Editing an antibody Fv against a Vibrio HTH psq-type domain-containing protein

The target sequence, possibly one domain of the full protein: MLQKRTSGRPASDDKTIFAVYDQAKTYTNVSVAKQNGISLSTVSRFKRIVKNDPDRFQEYMTKEEYAVLKYKKDIKGK

The starting antibody Fv: VH: QVQLQQSGPDVVRPGVSVKISCKGSGYTFTDYEMHWVKQSHAKSLEWIGVIYPGSGDTKYNQKFKGKAAITVDKSSSTAYLELARLTSEDSAIYYCASVSDLTAFQYWGQGTSVTVSS VL: DIVLTQSPATLSVTPGDSVSLSCRASQTVGMGLHWYQQKSHESPRLLIKYISFRNSGIPSRFSGSGSGTDFTLSINSVETEDFGMYFCQQDYELPYTFGAGTKLELK

The predicted pose of the binder on its target:
Amino acid sequence: MLQKRTSGRPASDDKTIFAVYDQAKTYTNVSVAKQNGISLSTVSRFKRIVKNDPDRFQEYMTKEEYAVLKYKKDIKGK
Amino acid sequence: QVQLQQSGPDVVRPGVSVKISCKGSGYTFTDYEMHWVKQSHAKSLEWIGVIYPGSGDTKYNQKFKGKAAITVDKSSSTAYLELARLTSEDSAIYYCASVSDLTAFQYWGQGTSVTVSS
Amino acid sequence: DIVLTQSPATLSVTPGDSVSLSCRASQTVGMGLHWYQQKSHESPRLLIKYISFRNSGIPSRFSGSGSGTDFTLSINSVETEDFGMYFCQQDYELPYTFGAGTKLELK
């Protein structure tokens, strides 16, 4: 059962955040925004959320994708 | 579909400068790094540097400091490489290349030939 | 600077042969080791990223392996379109560097 919040925009779940990130690998941010009914700034924000926290989204990733994102985050952190 | 379109070949005399363009399309220009790579007549590849188009920040290979200047025009989604005080050693093919999140140099321009002749 | 040493410089084969191209780094490059193919009069093409992950659209006959400082690009059953130059590249540490390349040519 889905429930809308009364005080602001609905919170996006991890599956939706990852789907936007995943689409943006092959489509422009404009196209992804249009396809999902969201703003360009939201597309950019979702992409950053996934890249900055690969562990949170690990269940939606291939082993390769997780390994690379984790490696890149670890290198950036040092 | 991602494309990187570079400016045409330049034939120049020693001591002048050249400015090469690289126009990106099919992606969000400000979200990706833009790199420049030199390929000499011996087919060797040398990394020149990078620009982060969102911030305008740059990093250079120390070999090219004072030789190369990388800039961007966000409004036209175009990166530029300027090479100063050209000598015969600067004769090469110059590539722009874009980095996506999970790749190395995924997309390459077609290359721009620079020939320095007396 | 990290030096990438590729061997052999030239590899002459007939279609159907299987080959291995070596890239050795002067120090560890973590997972930041990538392979490119370059055919005559073309831009480089990303083949293998992060040691062993094929780029999208790359045939399965190409594979990468290695760790530490020793890396290998393998081509199982070379096809005629595979002839050209092969470069390894590291992006672990600035400045990014490339190997001098291995030329794969028809015997």
């Amino acid at each position: 059962m889905l429930q809308k919040r009364t005080s602001g925009r609905p919170a996006s779940d991890d599956k939706t955040i990852f789907a936007v990130y995943d689409q943006a690998k092959t489509y422009t941010n404009v196209s992804v925004a249009k396809q999902n009914g969201i703003s360009l700034s939201t597309v950019s924000r979702f992409k950053r959320i996934v890249k900055n926290d690969p562990d949170r989204f690990q269940e939606y990733m291939t082993k390769e994708e997780y390994a690379v994102l984790k490696y890149k985050k670890d290198i950036k952190g040092k | 579909q991602v494309q990187l379109q570079q400016s045409g070949p330049d034939v120049v005399r020693p001591g002048v400068s050249v400015k090469i363009s690289c126009k990106g399309s099919g992606y969000t220009f400000t979200d990706y790094e833009m790199h420049w790579v030199k390929q000499s007549h011996a087919k060797s590849l040398e990394w020149i540097g990078v620009i982060y188009p969102g911030s305008g920040d740059t990093k250079y290979n120390q070999k090219f400091k004072g030789k190369a200047a990388i800039t961007v025009d966000k409004s036209s989604s175009t990166a530029y490489l300027e090479l100063a005080r050209l000598t015969s050693e600067d004769s090469a093919i110059y590539y722009c290349a874009s980095v996506s999140d999970l790749t190395a140099f995924q997309y390459w321009g077609q290359g721009t030939s620079v020939t320095v002749s007396s | 600077d990290i030096v990438l040493t590729q061997s052999p410089a030239t590899l002459s084969v007939t279609p159907g042969d299987s080959v291995s191209l070596s890239c050795r780094a002067s120090q560890t490059v973590g997972m930041g080791l990538h392979w490119y193919q370059q055919k005559s009069h073309e831009s480089p093409r990303l083949l293998i990223k992060y040691i062993s992950f094929r780029n999208s659209g790359i045939p399965s006959r190409f594979s990468g392996s290695g760790s530490g400082t020793d890396f290998t690009l393998s081509i199982n059953s070379v096809e005629t379109e595979d002839f050209g130059m092969y470069f390894c590249q590291q992006d672990y540490e600035l400045p990014y560097t490339f190997g001098a390349g291995t030329k794969l040519e028809l015997k």

Heavy and light chain residues carry the prefixes H: and L:, target residues carry none, and numbering is sequential along each chain. Every structure and outcome here is computed, and nothing is measured.

The site is helical, with Tyr21, Lys25, Asn29, Lys47 and Lys51 joining a stretch from Glu64 to Ile75. In the starting model, H:Thr28 and H:Asp31 hydrogen bond to Asn29, while H:Asp31 and H:Asp101 form salt bridges with Lys47 and Lys51, respectively. H:Leu102 lies among Lys25, Glu65, Val68 and Leu69, and the light chain loops gather around Val68 and Tyr71. Each trial edits the best design so far, called the reference, and is compared with it.

Trial 1, H:D31E/L:K49E/L:Y50N/L:R54E, scores far below the reference. It lengthens the acid paired with Lys47, removes the CDR-L2 ring lying against Val68, Tyr71 and Lys72, and reverses two charges that have no steady target contact. The variant cannot be placed reliably, and no single edit can be blamed.

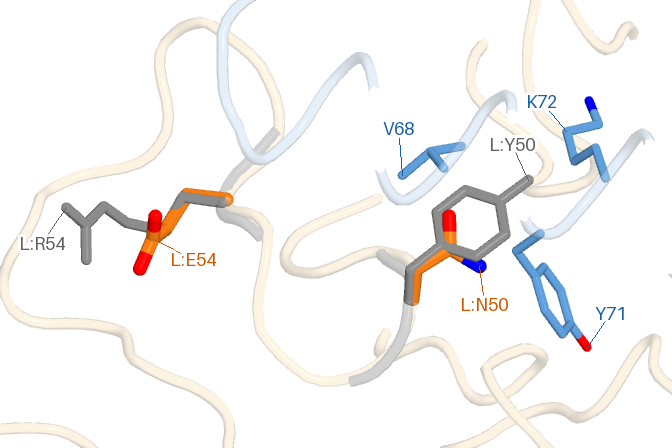
L:Y50N/L:R54E is laid onto the earlier pose near Val68, Tyr71 and Lys72, with old side chains gray, new ones orange and target residues blue. The close-ups each come from a single predicted structure, whose polar contacts are dashed; the text follows the consensus of the predictions, so the two can differ.

In trial 2, H:T103S scores above the reference and is carried forward. This CDR-H3 threonine only grazes Lys72, whereas serine makes a backbone hydrogen bond with it. Losing the methyl group may let the loop settle closer to the lysine.

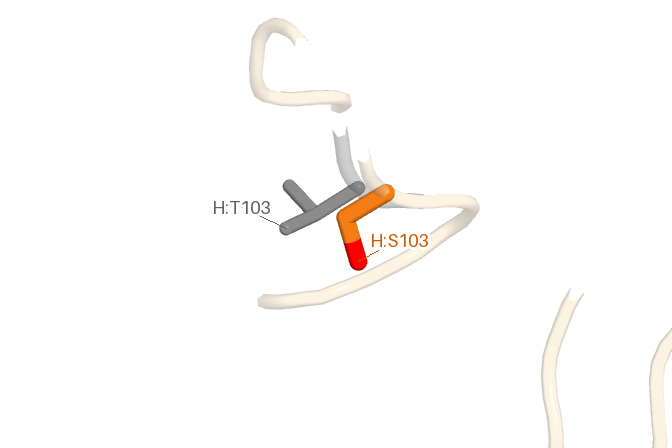
A close-up shows H:T103S.

Trial 3 makes L:M31V and scores far below the reference. The CDR-L1 methionine rests against Ala67 and Tyr71, and with valine no dependable pose emerges. A short, branched side chain probably cannot match methionine's flexible reach.

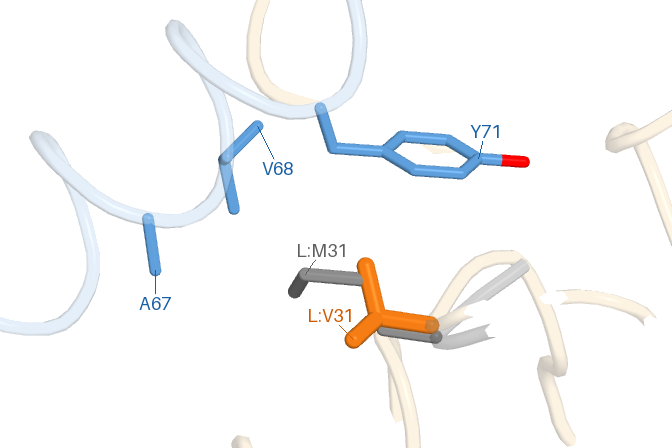
L:M31V is shown with Ala67, Val68 and Tyr71.

With L:G32R, trial 4 lands far below the reference. Glycine sits at the edge of Tyr71, and the arginine variant has no trustworthy pose. A long cation may crowd this spot and repel nearby target lysines.

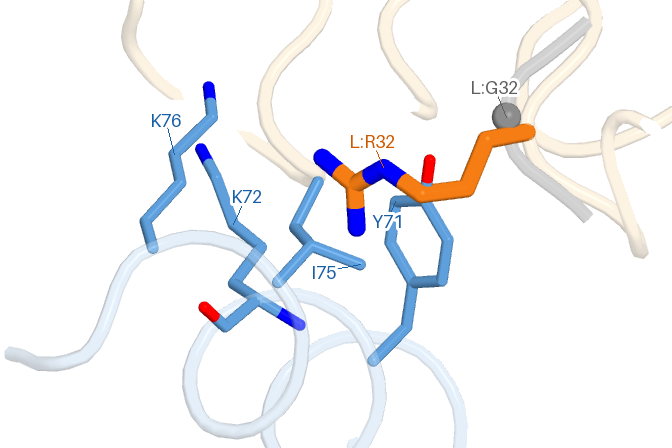
L:G32R is laid onto the earlier pose beside Tyr71, Lys72, Ile75 and Lys76.

Trial 5 combines H:D101Y/L:V29I/L:M31W/L:Y50F and scores below the reference. H:Tyr101 touches Lys51, Leu69 and Lys72 but gives up the Lys51 salt bridge, and the backbone bonds to Lys72 from this position and H:Ser100 disappear. The edited light chain residues keep their partners, which suggests, without isolating it, that the heavy chain edit is costly.

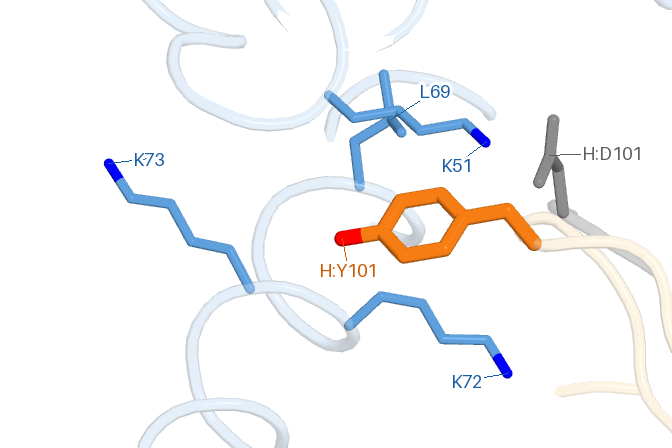
H:D101Y is shown with Lys51, Leu69, Lys72 and Lys73.

L:Y50K, in trial 6, scores far below the reference. Tyrosine covers Val68 and Tyr71, while lysine leaves the complex without a reliable arrangement. This patch seems to suit a broad ring better than a flexible, charged chain.

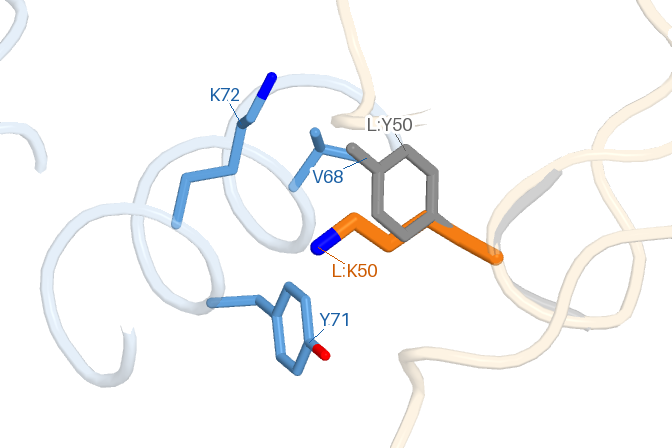
L:Y50K is laid onto the earlier pose beside Val68, Tyr71 and Lys72.

Trial 7, L:F53L, scores about level with the reference and is not kept. Phenylalanine in CDR-L2 meets Glu64 and Val68, and leucine reaches only Glu64. The Val68 contact appears dispensable here, perhaps because other binder residues also cover it.

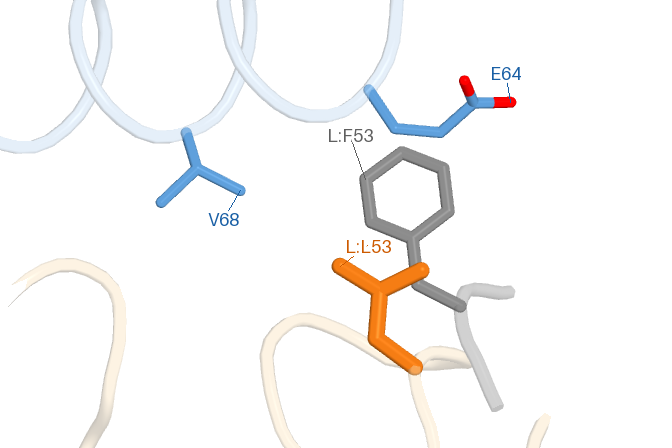
L:F53L is shown with Glu64 and Val68.

In trial 8, L:Y92A falls below the reference. The CDR-L3 tyrosine brushes Tyr71 and Ile75, and alanine retains only a faint touch on Tyr71. Even light coverage by a large side chain may be useful at this end of the site.

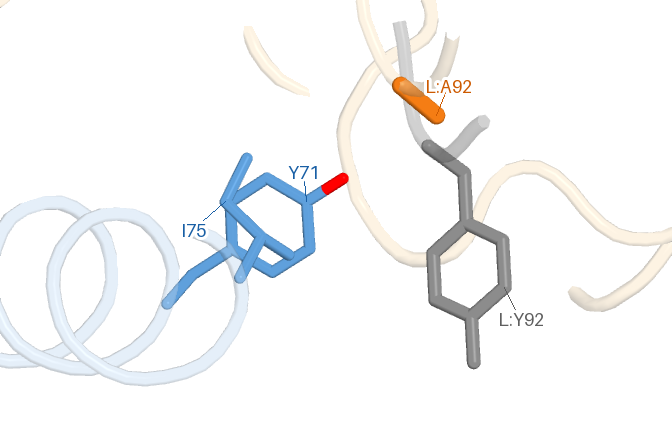
L:Y92A is shown with Tyr71 and Ile75.

Trial 9 makes H:S100T, which scores above the reference and is kept. Both residues form a backbone hydrogen bond with Lys72, so the contacts do not explain the gain. Threonine's branching may steady CDR-H3.

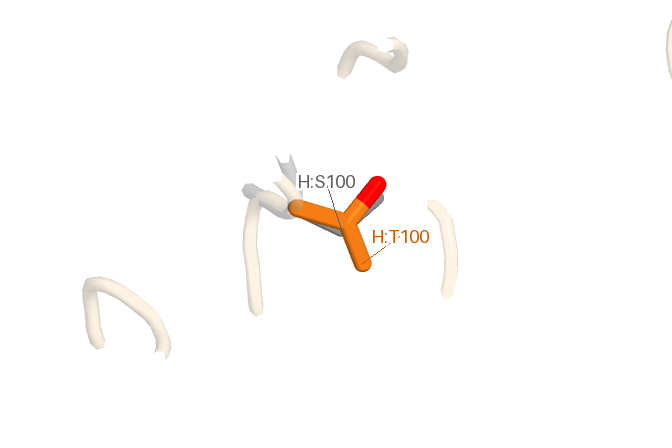
A close-up shows H:S100T.

At the same position, H:T100N puts trial 10 below the reference. The backbone bond to Lys72 again persists. Threonine outscores both serine and asparagine, consistent with branching next to the backbone helping to shape the loop.

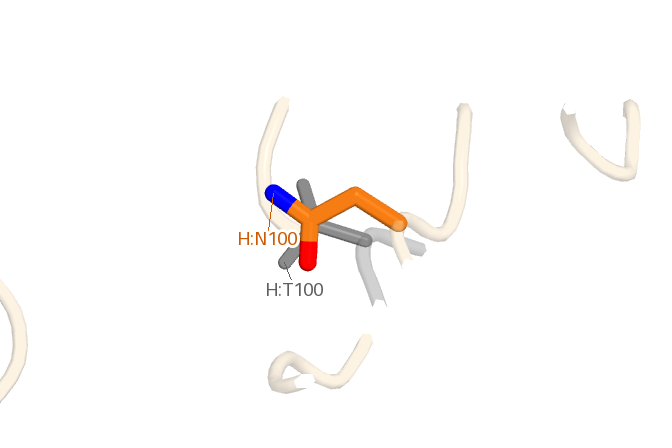
A close-up shows H:T100N.

Trial 11, H:Y32W/L:V29I/L:G30S/L:S52E, scores above the reference, and all four edits are carried forward. L:Ser30 now rests against Tyr71, where glycine had no steady contact, and neighboring L:Met31 gains Val68. L:Ile29 skims Tyr71 as valine did, H:Trp32 loses the tyrosine's faint contact with Lys25, and L:Glu52 has no steady partner. A closer CDR-L1 fit is plausible, but the credit belongs to the group.

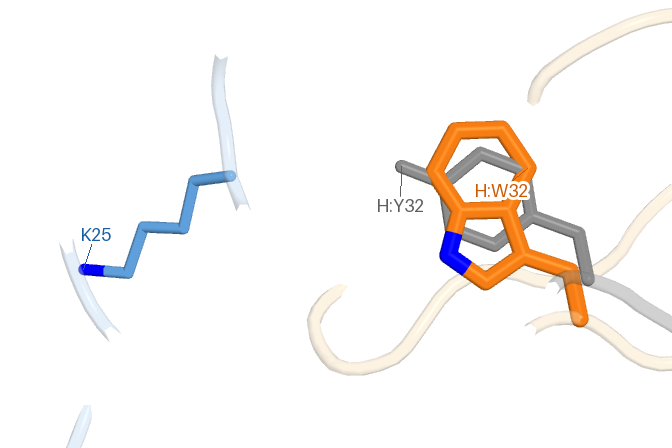
H:Y32W is shown with Lys25.

H:D101Y/H:L102Y/L:S30H/L:G32D leaves trial 12 far below the reference. The pose shifts, the Lys51 salt bridge goes, and H:Tyr102 keeps only Val68 of leucine's partners. H:Thr100 and H:Ser103 also lose their bonds to Lys72. L:His30 still meets Tyr71, and L:Asp32 gains a hydrogen bond to Tyr71 and a salt bridge with Lys76, but new light chain contacts apparently cannot offset the disturbed CDR-H3.

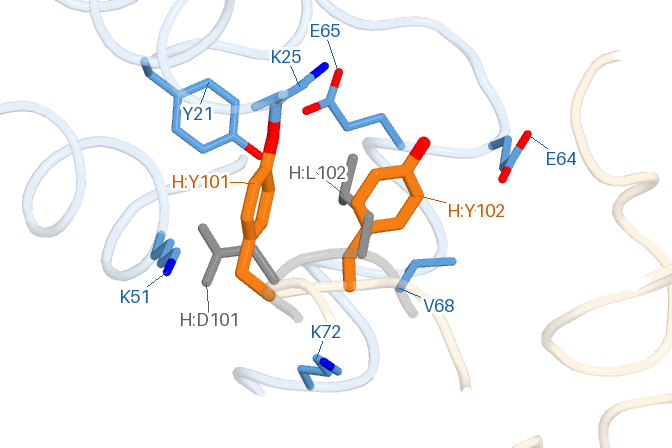
H:D101Y/H:L102Y is shown with Tyr21, Lys25, Lys51, Glu64, Glu65, Val68 and Lys72.

Trial 13 makes H:D101E/L:I29T/L:S30G/L:G32D and scores far below the reference. It lengthens the acid facing Lys51 and alters CDR-L1 beside Tyr71, and no reliable pose remains to show which matters. Every replacement of L:Gly32 so far accompanies a large drop, hinting that this position needs to stay small.

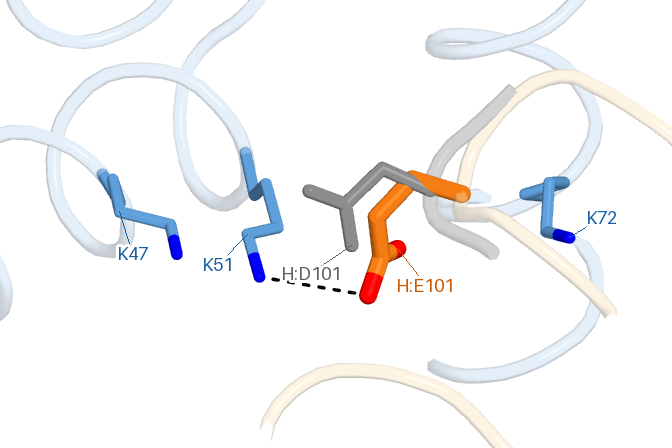
H:D101E is shown with Lys47, Lys51 and Lys72.

In trial 14, L:E93D roughly ties with the reference and is not adopted. Glutamate has no steady partner, while aspartate forms a salt bridge with Lys78. An ion pair at the target's chain end may be too exposed or mobile to add much.

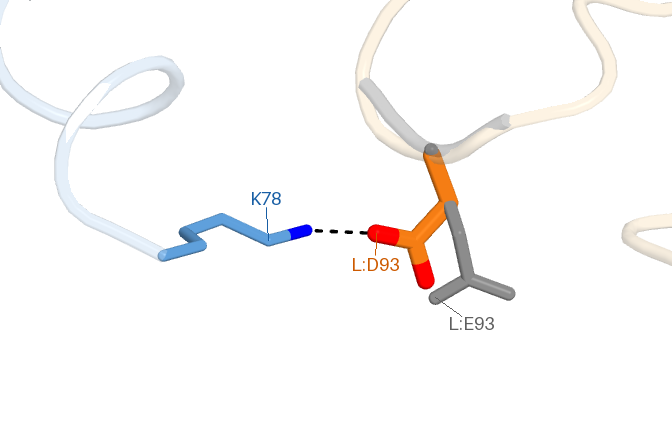
L:E93D is shown with Lys78.

Trial 15, H:D101F, scores below the reference. The ring contacts Tyr21, Lys51 and Leu69, but the Lys51 salt bridge vanishes, along with the backbone bonds to Lys72 from this residue, H:Thr100 and H:Ser103. Because this edit stands alone, it suggests that aspartate both supplies a matching charge and positions the surrounding loop.

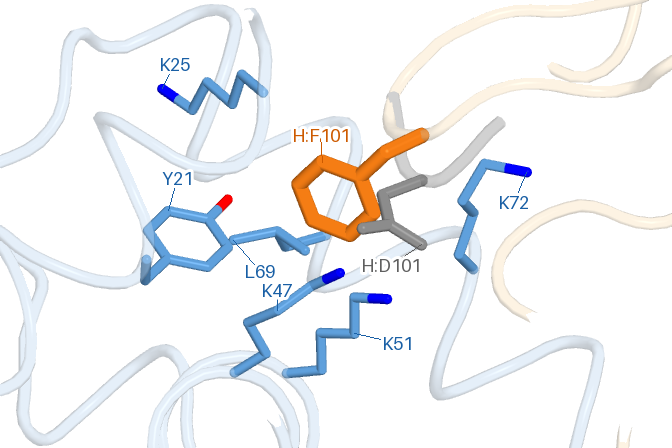
H:D101F is shown with Tyr21, Lys25, Lys47, Lys51, Leu69 and Lys72.

With H:L102F/L:M31T/L:Y50W/L:Y92E, trial 16 scores far below the reference. The edits enlarge two residues touching Val68, shorten the methionine, and put a charge in place of the ring beside Ile75. The variant's placement is too uncertain to separate these effects.

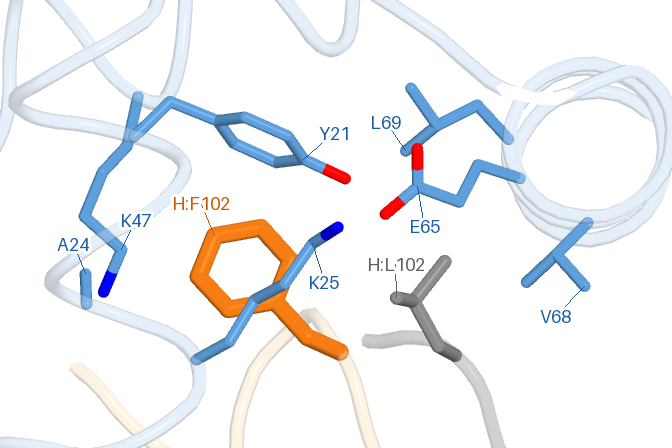
H:L102F is shown with target residues including Lys25, Glu65, Val68 and Leu69.

Trial 17, H:F105M, scores about even with the reference, so phenylalanine stays. Neither side chain steadily touches the target. Elsewhere, L:Tyr50 gains a hydrogen bond to Lys72 and L:Tyr92 loses its backbone bond to Tyr71, changes that may cancel.

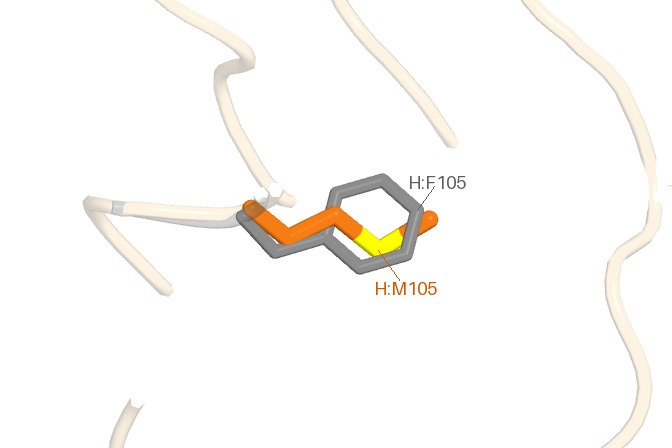
A close-up shows H:F105M.

Trial 18 restores four starting residues through H:T100S/H:S103T/L:I29V/L:E52S and scores below the reference. Both heavy chain positions slip from backbone hydrogen bonds to glancing contact with Lys72, while contacts at the light chain positions are unchanged. Together with trials 2 and 9, this points to CDR-H3 as the likely cause.

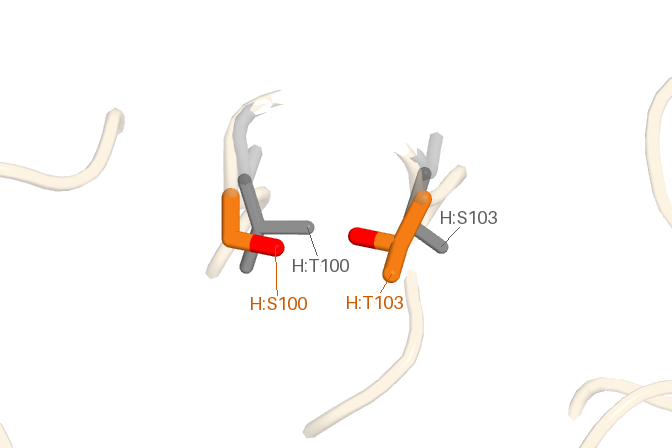
A close-up shows H:T100S/H:S103T.

The best design overall comes from trial 11 and carries H:Y32W/H:S100T/H:T103S/L:V29I/L:G30S/L:S52E. It scores far above the start, and its interface is predicted with moderate confidence.

Its sequence: VH: QVQLQQSGPDVVRPGVSVKISCKGSGYTFTDWEMHWVKQSHAKSLEWIGVIYPGSGDTKYNQKFKGKAAITVDKSSSTAYLELARLTSEDSAIYYCASVTDLSAFQYWGQGTSVTVSS VL: DIVLTQSPATLSVTPGDSVSLSCRASQTISMGLHWYQQKSHESPRLLIKYIEFRNSGIPSRFSGSGSGTDFTLSINSVETEDFGMYFCQQDYELPYTFGAGTKLELK

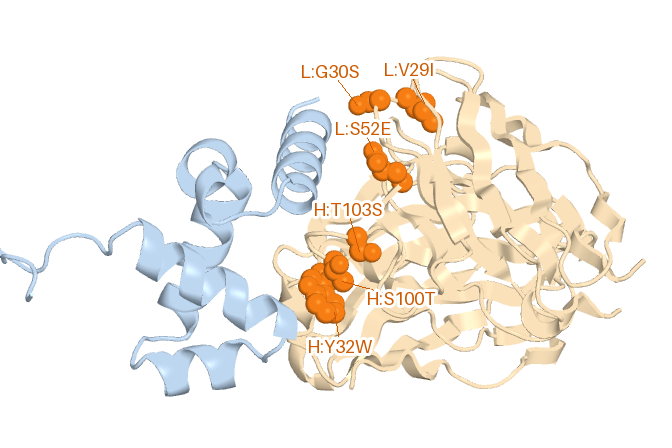
The final complex has the target in pale blue and the binder in pale orange, with side chains that differ from the start as orange spheres.

The predictions favor a binder whose CDR-H3 holds Lys72 through backbone hydrogen bonds. That calls for threonine at H:100, serine at H:103, and aspartate at H:101 to pair with Lys51. Between them, H:Leu102 fits among Lys25, Glu65, Val68 and Leu69, while in CDR-H1, H:Asp31 meets Asn29 and Lys47, though neither is edited alone.

On the light chain, the models favor covering Val68, Tyr71 and Ile75 with a flexible methionine at L:31 and aromatic rings at L:50 and L:92. L:Ser30 lies against Tyr71, L:Asp91 hydrogen bonds to it, and L:32 is best left as glycine. L:53, L:93 and H:105 tolerate the conservative edits tried. For predicted binding, avoid aromatic residues at H:101, charges at L:32, lysine at L:50, and shortened side chains at L:31 or L:92, and do not trade the hold on Lys51 and Lys72 for new contacts at the edge of the site.